# Reshaping a nanobody against ribosomal protein eS17

The target is archaeal eS17, a protein of the small ribosomal subunit. The site is mostly helical, with acidic and basic side chains surrounding a few hydrophobic ones.

Target sequence: MGNVKPAYIKRLALELLEKFPDEFSKDFEKNKVLVTKLSTISTKNIRNRVAGYITRIVEDRKKENEEES

Starting nanobody: ELQLVESGGGLVQAGGSLTVSCAASGRNFSTYNLGWSRQAPGKERELVAGISSRGRTTYADSVKGRFTISRDNAKNTLYLQMNSLKPEDTAMYYCAATMEGRIRNLRLENFRYWGQGTQVTVSG

Folding the sequences together gives this model.
């Protein structure tokens, strides 16, 4: 139960994004629900950290698109 | 997940041109940010060019105006057109993919998948 390494959270987040690339949004609360629904991660704290990572990736991608002009 | 295989490297005269390609296999190629890096003997690997899933590009200052990155999502292929080649462009060129990062802030550490590389040697 000790330190969950950031690389582990990153790996889980990227696996979910690769599997469900169109499901996630920049809404953290919705993404928390989606991680619970779409994964077998049993620990709430890990699910929340995974959802946070996914949210940041989606935010980055949307922000890049807005800068396109 | 993606598997990446580079091709098209070779020997070229200074001032010449060469296109290297990267064939991808796996799902959802169009959703990845992609990049080319290079590593010359005795030097650190460096990011040369990047292209986002939406087509936005970035280039290292050393190659701006000479290199063009492009992607063909229908063929799952990434390209690097290299013009006005110089001996200092001699390196192993690697293609790479990631779902994270913004193209303007993309770093080597962001890339999840890497190819084996293709050698470009510029003589002159």
């Amino acid at each position: 139960m000790g330190n969950v390494k950031p690389a582990y959270i990153k790996r889980l987040a990227l696996e979910l994004l690769e599997k469900f690339p169109d499901e996630f949004s920049k809404d953290f609360e919705k993404n928390k629900v989606l991680v619970t629904k779409l994964s077998t991660i049993s620990t709430k704290n890990i699910r929340n950290r995974v959802a946070g990572y996914i949210t940041r990736i989606v935010e980055d991608r949307k922000k890049e698109n807005e800068e396109e002009s | 997940e993606l598997q990446l295989v580079e091709s098209g490297g070779g020997l070229v005269q200074a001032g010449g041109s060469l296109t290297v390609s990267c064939a991808a296999s796996g799902r959802n190629f169009s959703t990845y940010n992609l990049g080319w890096s290079r590593q010359a003997p005795g030097k650190e690997r460096e990011l040369v060019a990047g292209i986002s899933s939406r087509g936005r590009t970035t280039y290292a200052d050393s190659v701006k105006g000479r290199f063009t990155i492009s992607r063909d999502n229908a063929k799952n292929t990434l390209y690097l057109q290299m013009n006005s080649l110089k001996p200092e462009d001699t390196a192993m060129y690697y293609c790479a993919a990631t779902m994270e990062g913004r193209i303007r802030n993309l770093r080597l550490e962001n890339f999840r998948y890497w190819g084996q590389g293709t050698q470009v040697t510029v003589s002159g």

Every structure and binding outcome here comes from computation rather than measurement. Residues are numbered sequentially along each chain, not by an antibody scheme. Each round alters the working design, the best one so far, in its binding loops, CDR1 to CDR3.

## Round 1: Y32Q

Q: Is binding weaker or stronger with Y32Q?

A: Neither, by prediction. In CDR1, Y32 rests against target E18, which glutamine only grazes. A new salt bridge between binder R102 and target E64 may offset the loss. The working design keeps Y32.

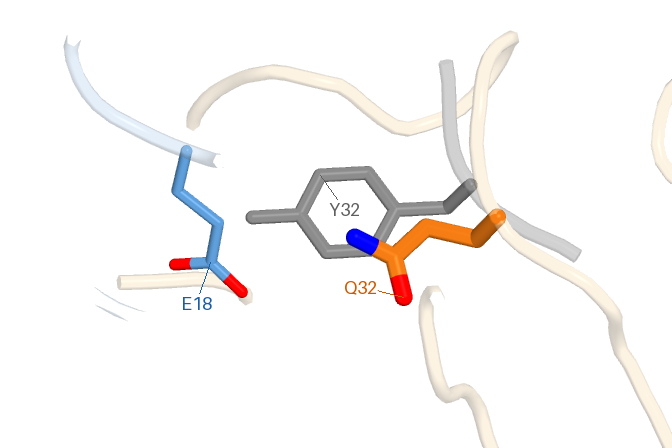
Y32Q beside target E18, with the old side chain gray, the new one orange and the target blue. In every panel, a dashed line is a polar contact in that particular model; the text counts only contacts that most of the models share.

## Round 2: N110D

Q: Does N110D improve the binder?

A: It appears so; predicted binding strengthens. N110 in CDR3 has no lasting contact with the target, whereas aspartate forms a salt bridge with target K10. That charge pairing probably outweighs some lost packing elsewhere in the loop. D110 is carried forward.

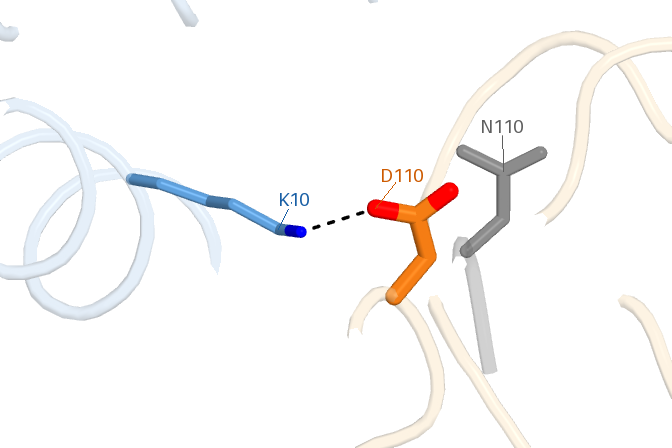
N110D with target K10.

## Round 3: D110K

Q: If the binder carried D110K, would it bind more strongly?

A: No, it is predicted to weaken instead. Lysine gives up the bridge to target K10 and brings a positive charge near target R56. This basic patch seems to prefer an acidic partner, and D110 stays.

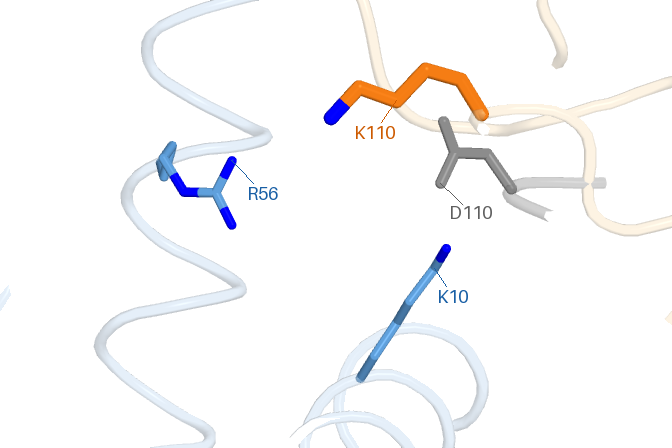
D110K with target K10 and R56.

## Round 4: R112E

Q: What is the net effect of R112E?

A: A large loss in predicted binding. R112 in CDR3 lies against target L14 and pairs with E15 and E18. Glutamate would plausibly repel those acids, though the variant cannot be placed reliably on the target. The replacement is dropped.

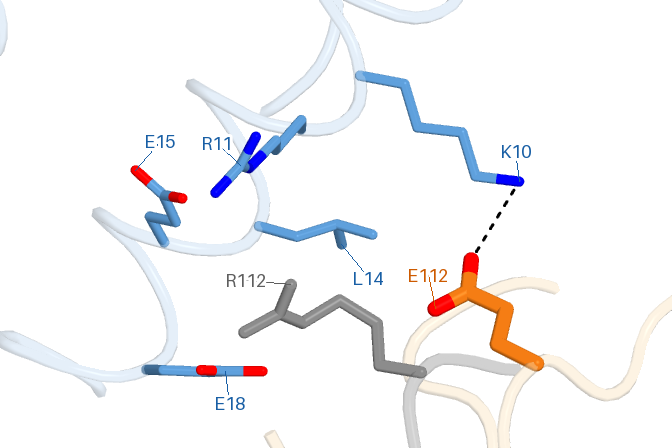
R112E with target L14, E15 and E18.

## Round 5: G101K

Q: Is G101K harmful to binding?

A: Yes, severely so in the model, which finds no trustworthy binding arrangement. G101 in CDR3 just brushes target I57, D60, R61 and E64. Glycine has no side chain, so a long lysine may simply lack room. G101 stays.

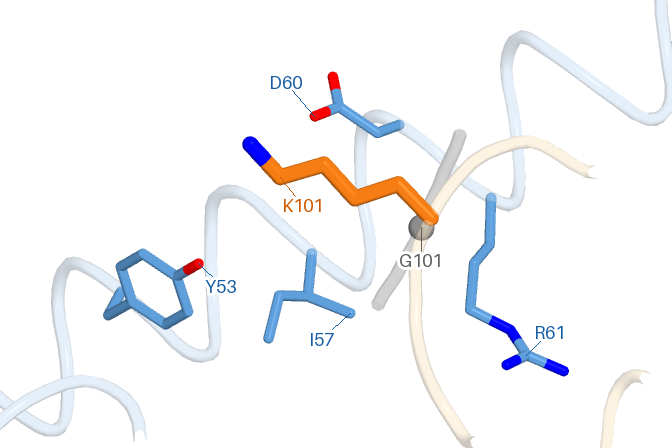
G101K with target Y53, I57, D60 and R61.

## Round 6: T31I, E109D and R112L

Q: Does the variant with T31I, E109D and R112L bind more tightly than the working design?

A: Yes, it is predicted to. In CDR1, I31 keeps threonine's backbone hydrogen bond to target R61 and adds packing against P21. In CDR3, D109 forms a salt bridge with target K10, where E109 offers a backbone hydrogen bond. L112 gives up arginine's bridges to target E15 and E18 and nestles against R11, L14 and E18.

Other contacts shift too, and this round cannot divide the credit. All three replacements enter the working design.

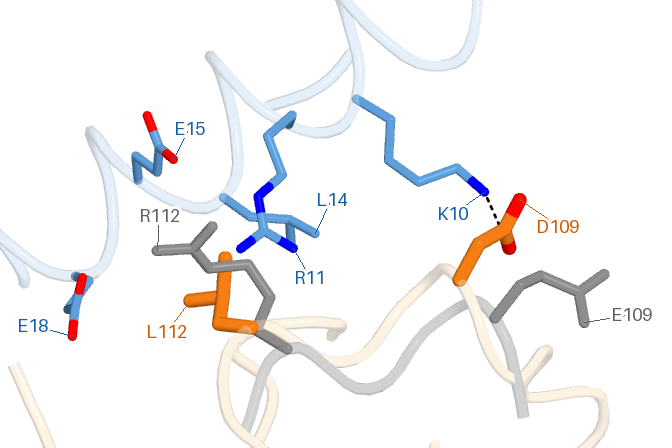
R112L and E109D with target K10, R11, L14, E15 and E18.

## Round 7: R56H

Q: Weaker or stronger: the binder with R56H?

A: Weaker, by prediction. The binder's R56, in CDR2, lies along target E64 and E68, forming a salt bridge with E68. Histidine still touches E64 and hydrogen-bonds to its backbone, but loses E68. A shorter, mostly neutral side chain probably suits this acidic stretch less well, and the arginine stays.

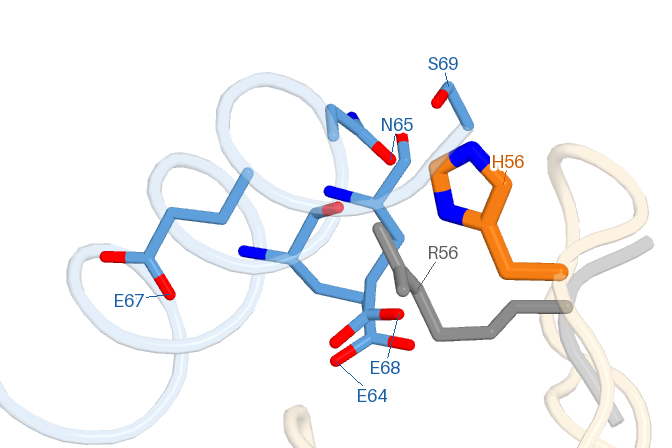
Binder R56H with target E64, N65, E67 and E68.

## Round 8: N28I

Q: Is the binder improved by N28I?

A: It appears not; predicted binding worsens sharply, with no dependable placement on the target. N28 in CDR1 has no stable target contact in the working design, so the contacts do not explain this. Asparagine may support the loop's shape, and it is retained.

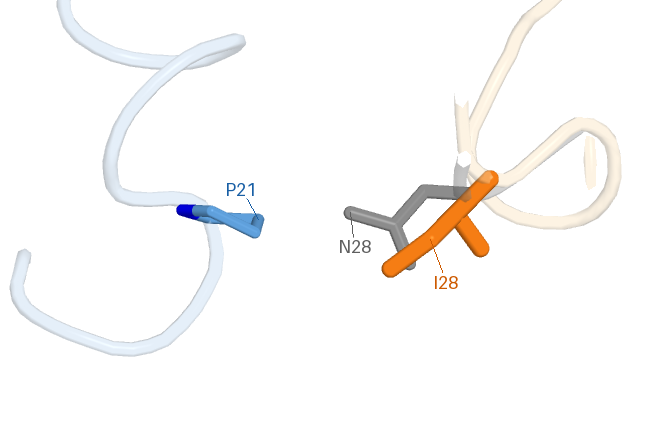
N28I near target P21, with the variant overlaid on the earlier design's pose.

## Round 9: R102Y

Q: Would R102Y make binding stronger?

A: No, modelled binding weakens. R102 in CDR3 leans on target D60. Tyrosine keeps that contact, adds E64 and E67, and hydrogen-bonds to E67, while binder R54 loses its hydrogen bond to target N65. The local contacts give no clear reason for the decline. The replacement is set aside.

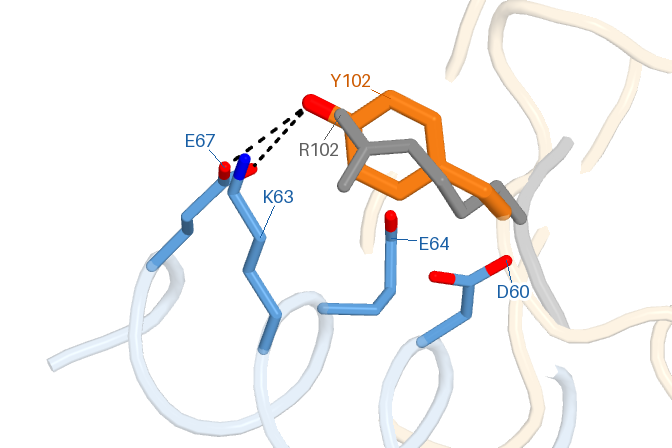
R102Y with target D60, K63, E64 and E67.

## Round 10: M99L

Q: What does M99L do to binding overall?

A: It brings a large predicted loss. M99 in CDR3 fits against target L14, L17 and E18, and its backbone hydrogen-bonds to R61. Leucine keeps all but the L17 contact, while neighbouring binder E100 loses packing against target L14 and Y53. Methionine's longer, unbranched chain probably reaches where leucine cannot. M99 stays.

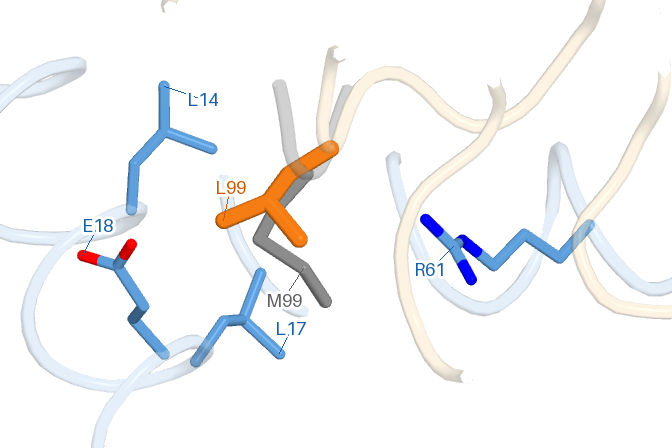
M99L with target L14, L17, E18 and R61.

## Round 11: L112R

Q: Is L112R detrimental to binding?

A: Yes, predicted binding falls steeply. Leucine packs against target R11, L14 and E18, whereas restoring arginine leaves no convincing complex. This isolates one replacement from round 6 and suggests that leucine matters alongside I31 and D109. Arginine is accommodated in the earlier designs, so the preference seems to depend on context. L112 stays.

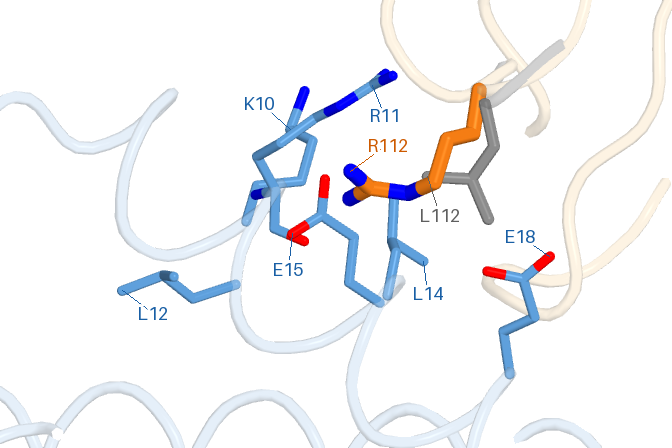
L112R overlaid on the earlier design's pose, with target R11, L14, E15 and E18.

## Round 12: G101K

Q: Does G101K tighten binding in the present working design?

A: No, predicted binding is far weaker. G101 still skims target I57, D60, R61 and E64, and lysine again leaves the binder's position uncertain. The intervening replacements apparently open no extra room, so glycine remains.

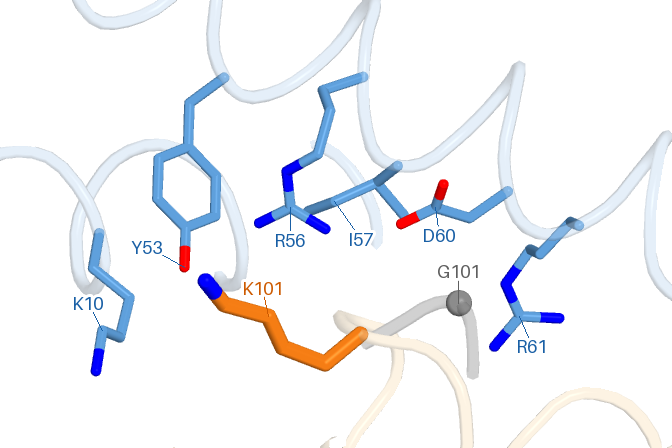
G101K overlaid on the earlier design's pose, with target Y53, I57, D60 and R61.

## Round 13: I31Y, E100Y and D110V

Q: Is the binder weaker or stronger with I31Y, E100Y and D110V?

A: Much weaker in the prediction, with no reliable complex to inspect. In the working design, I31 touches target P21 and D110 pairs with target K10. E100 in CDR3 packs against target L14, Y53 and I57, hydrogen-bonds to Y53 and bridges to target R56.

Removing both acids or adding bulky rings could be responsible, but no single replacement can be blamed. None is kept.

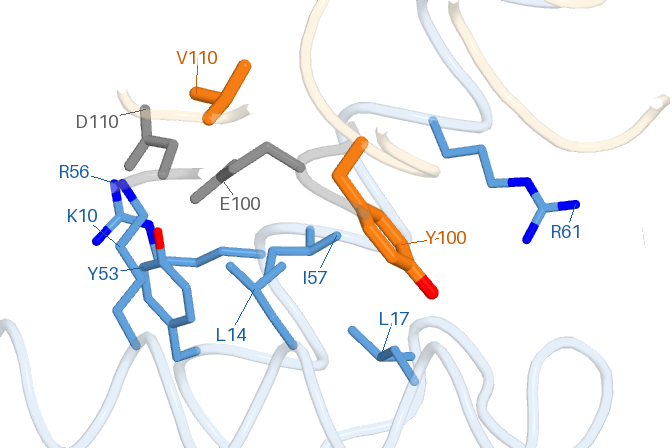
E100Y and D110V with target K10, L14, Y53, R56 and I57.

## Round 14: Y113P

Q: Does Y113P make a better binder?

A: It appears not; computed binding is far worse. Y113 in CDR3 both rests on target E18 and hydrogen-bonds to it. Proline makes no lasting contact, and binder L112 loses its packing against target L14, perhaps because proline constrains the backbone. Y113 stays.

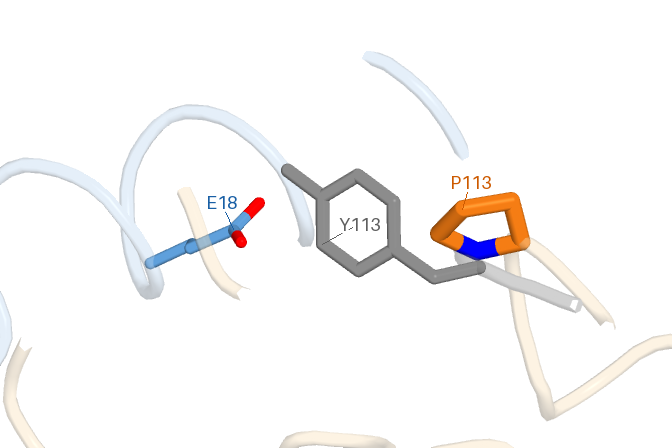
Y113P with target E18.

## Round 15: R102N

Q: If the binder carried R102N, would binding strengthen?

A: Yes, it is predicted to. Arginine presses against target D60, whereas asparagine hardly reaches it, and no new contact explains the gain. Together with the tyrosine result, this suggests that a smaller side chain fits better here. N102 is carried forward.

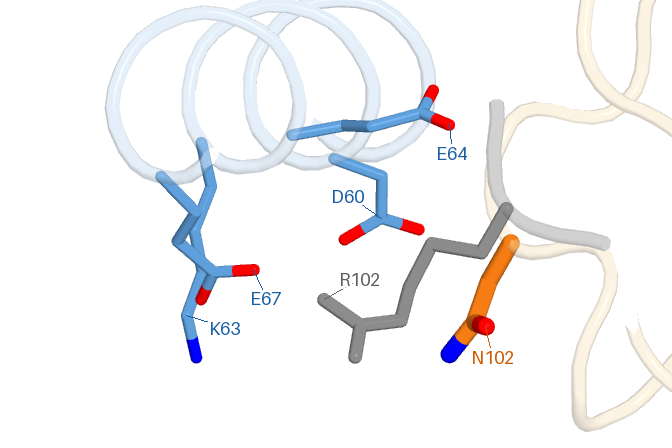
R102N with target D60, K63, E64 and E67.

## Round 16: D110E

Q: What is the net effect of D110E?

A: A loss in predicted binding. Glutamate preserves the salt bridge to target K10 and adds packing there, but binder M99 loses contact with target L14. The longer acid may nudge CDR3 out of position. D110 stays.

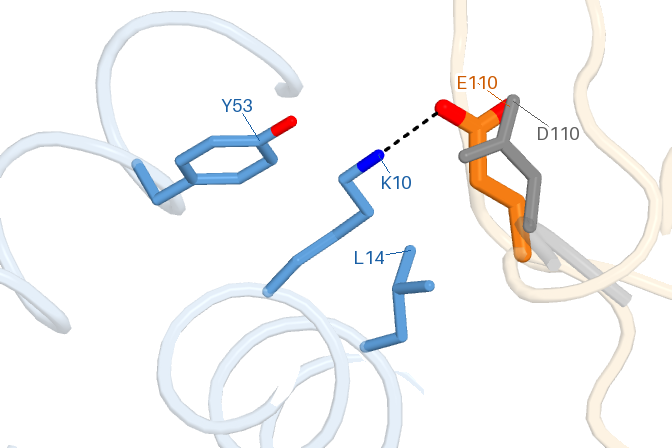
D110E with target K10, L14 and Y53.

## The resulting design

The best design overall carries T31I, R102N, E109D, N110D and R112L. Its predicted binding is far better than the starting nanobody's, with moderate confidence in the modelled interface.

Final sequence: ELQLVESGGGLVQAGGSLTVSCAASGRNFSIYNLGWSRQAPGKERELVAGISSRGRTTYADSVKGRFTISRDNAKNTLYLQMNSLKPEDTAMYYCAATMEGNIRNLRLDDFLYWGQGTQVTVSG

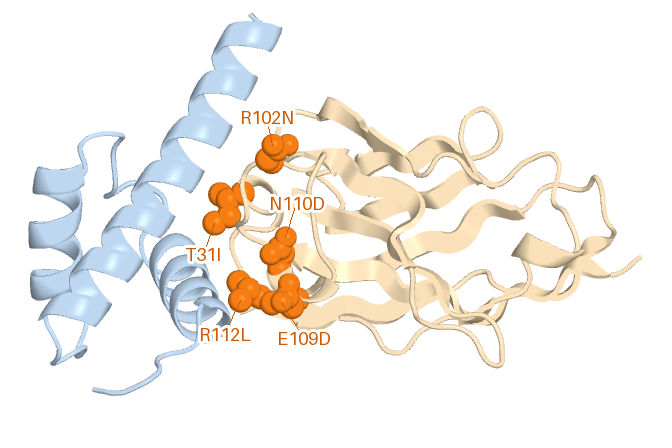
The whole final complex, with the target pale blue, the binder pale orange and side chains that differ from the start as orange spheres.

## What eS17 wants from a binder

The predictions favor an interface carried largely by CDR3. Flexible, hydrophobic M99 reaches target L14 and L17, L112 covers L14 and E18, and Y113 offers E18 both a ring and a hydrogen bond. In CDR1, I31 adds packing against target P21, although its individual benefit is untested.

Around that core, they favor complementary charges. Binder D109 and D110 meet target K10, with the shorter acid preferred at 110, and binder E100 pairs with target R56. The CDR2 arginines, R54 and R56, face the acidic stretch around target E68.

The models also favor glycine at binder position 101, a small polar residue at 102 and the original asparagine at 28. They argue against lysine at 101 or 110, leucine at 99, proline at 113 and glutamate at 112, or arginine there once I31 and D109 are present. As position 102 shows, extra contacts alone do not ensure better predicted binding.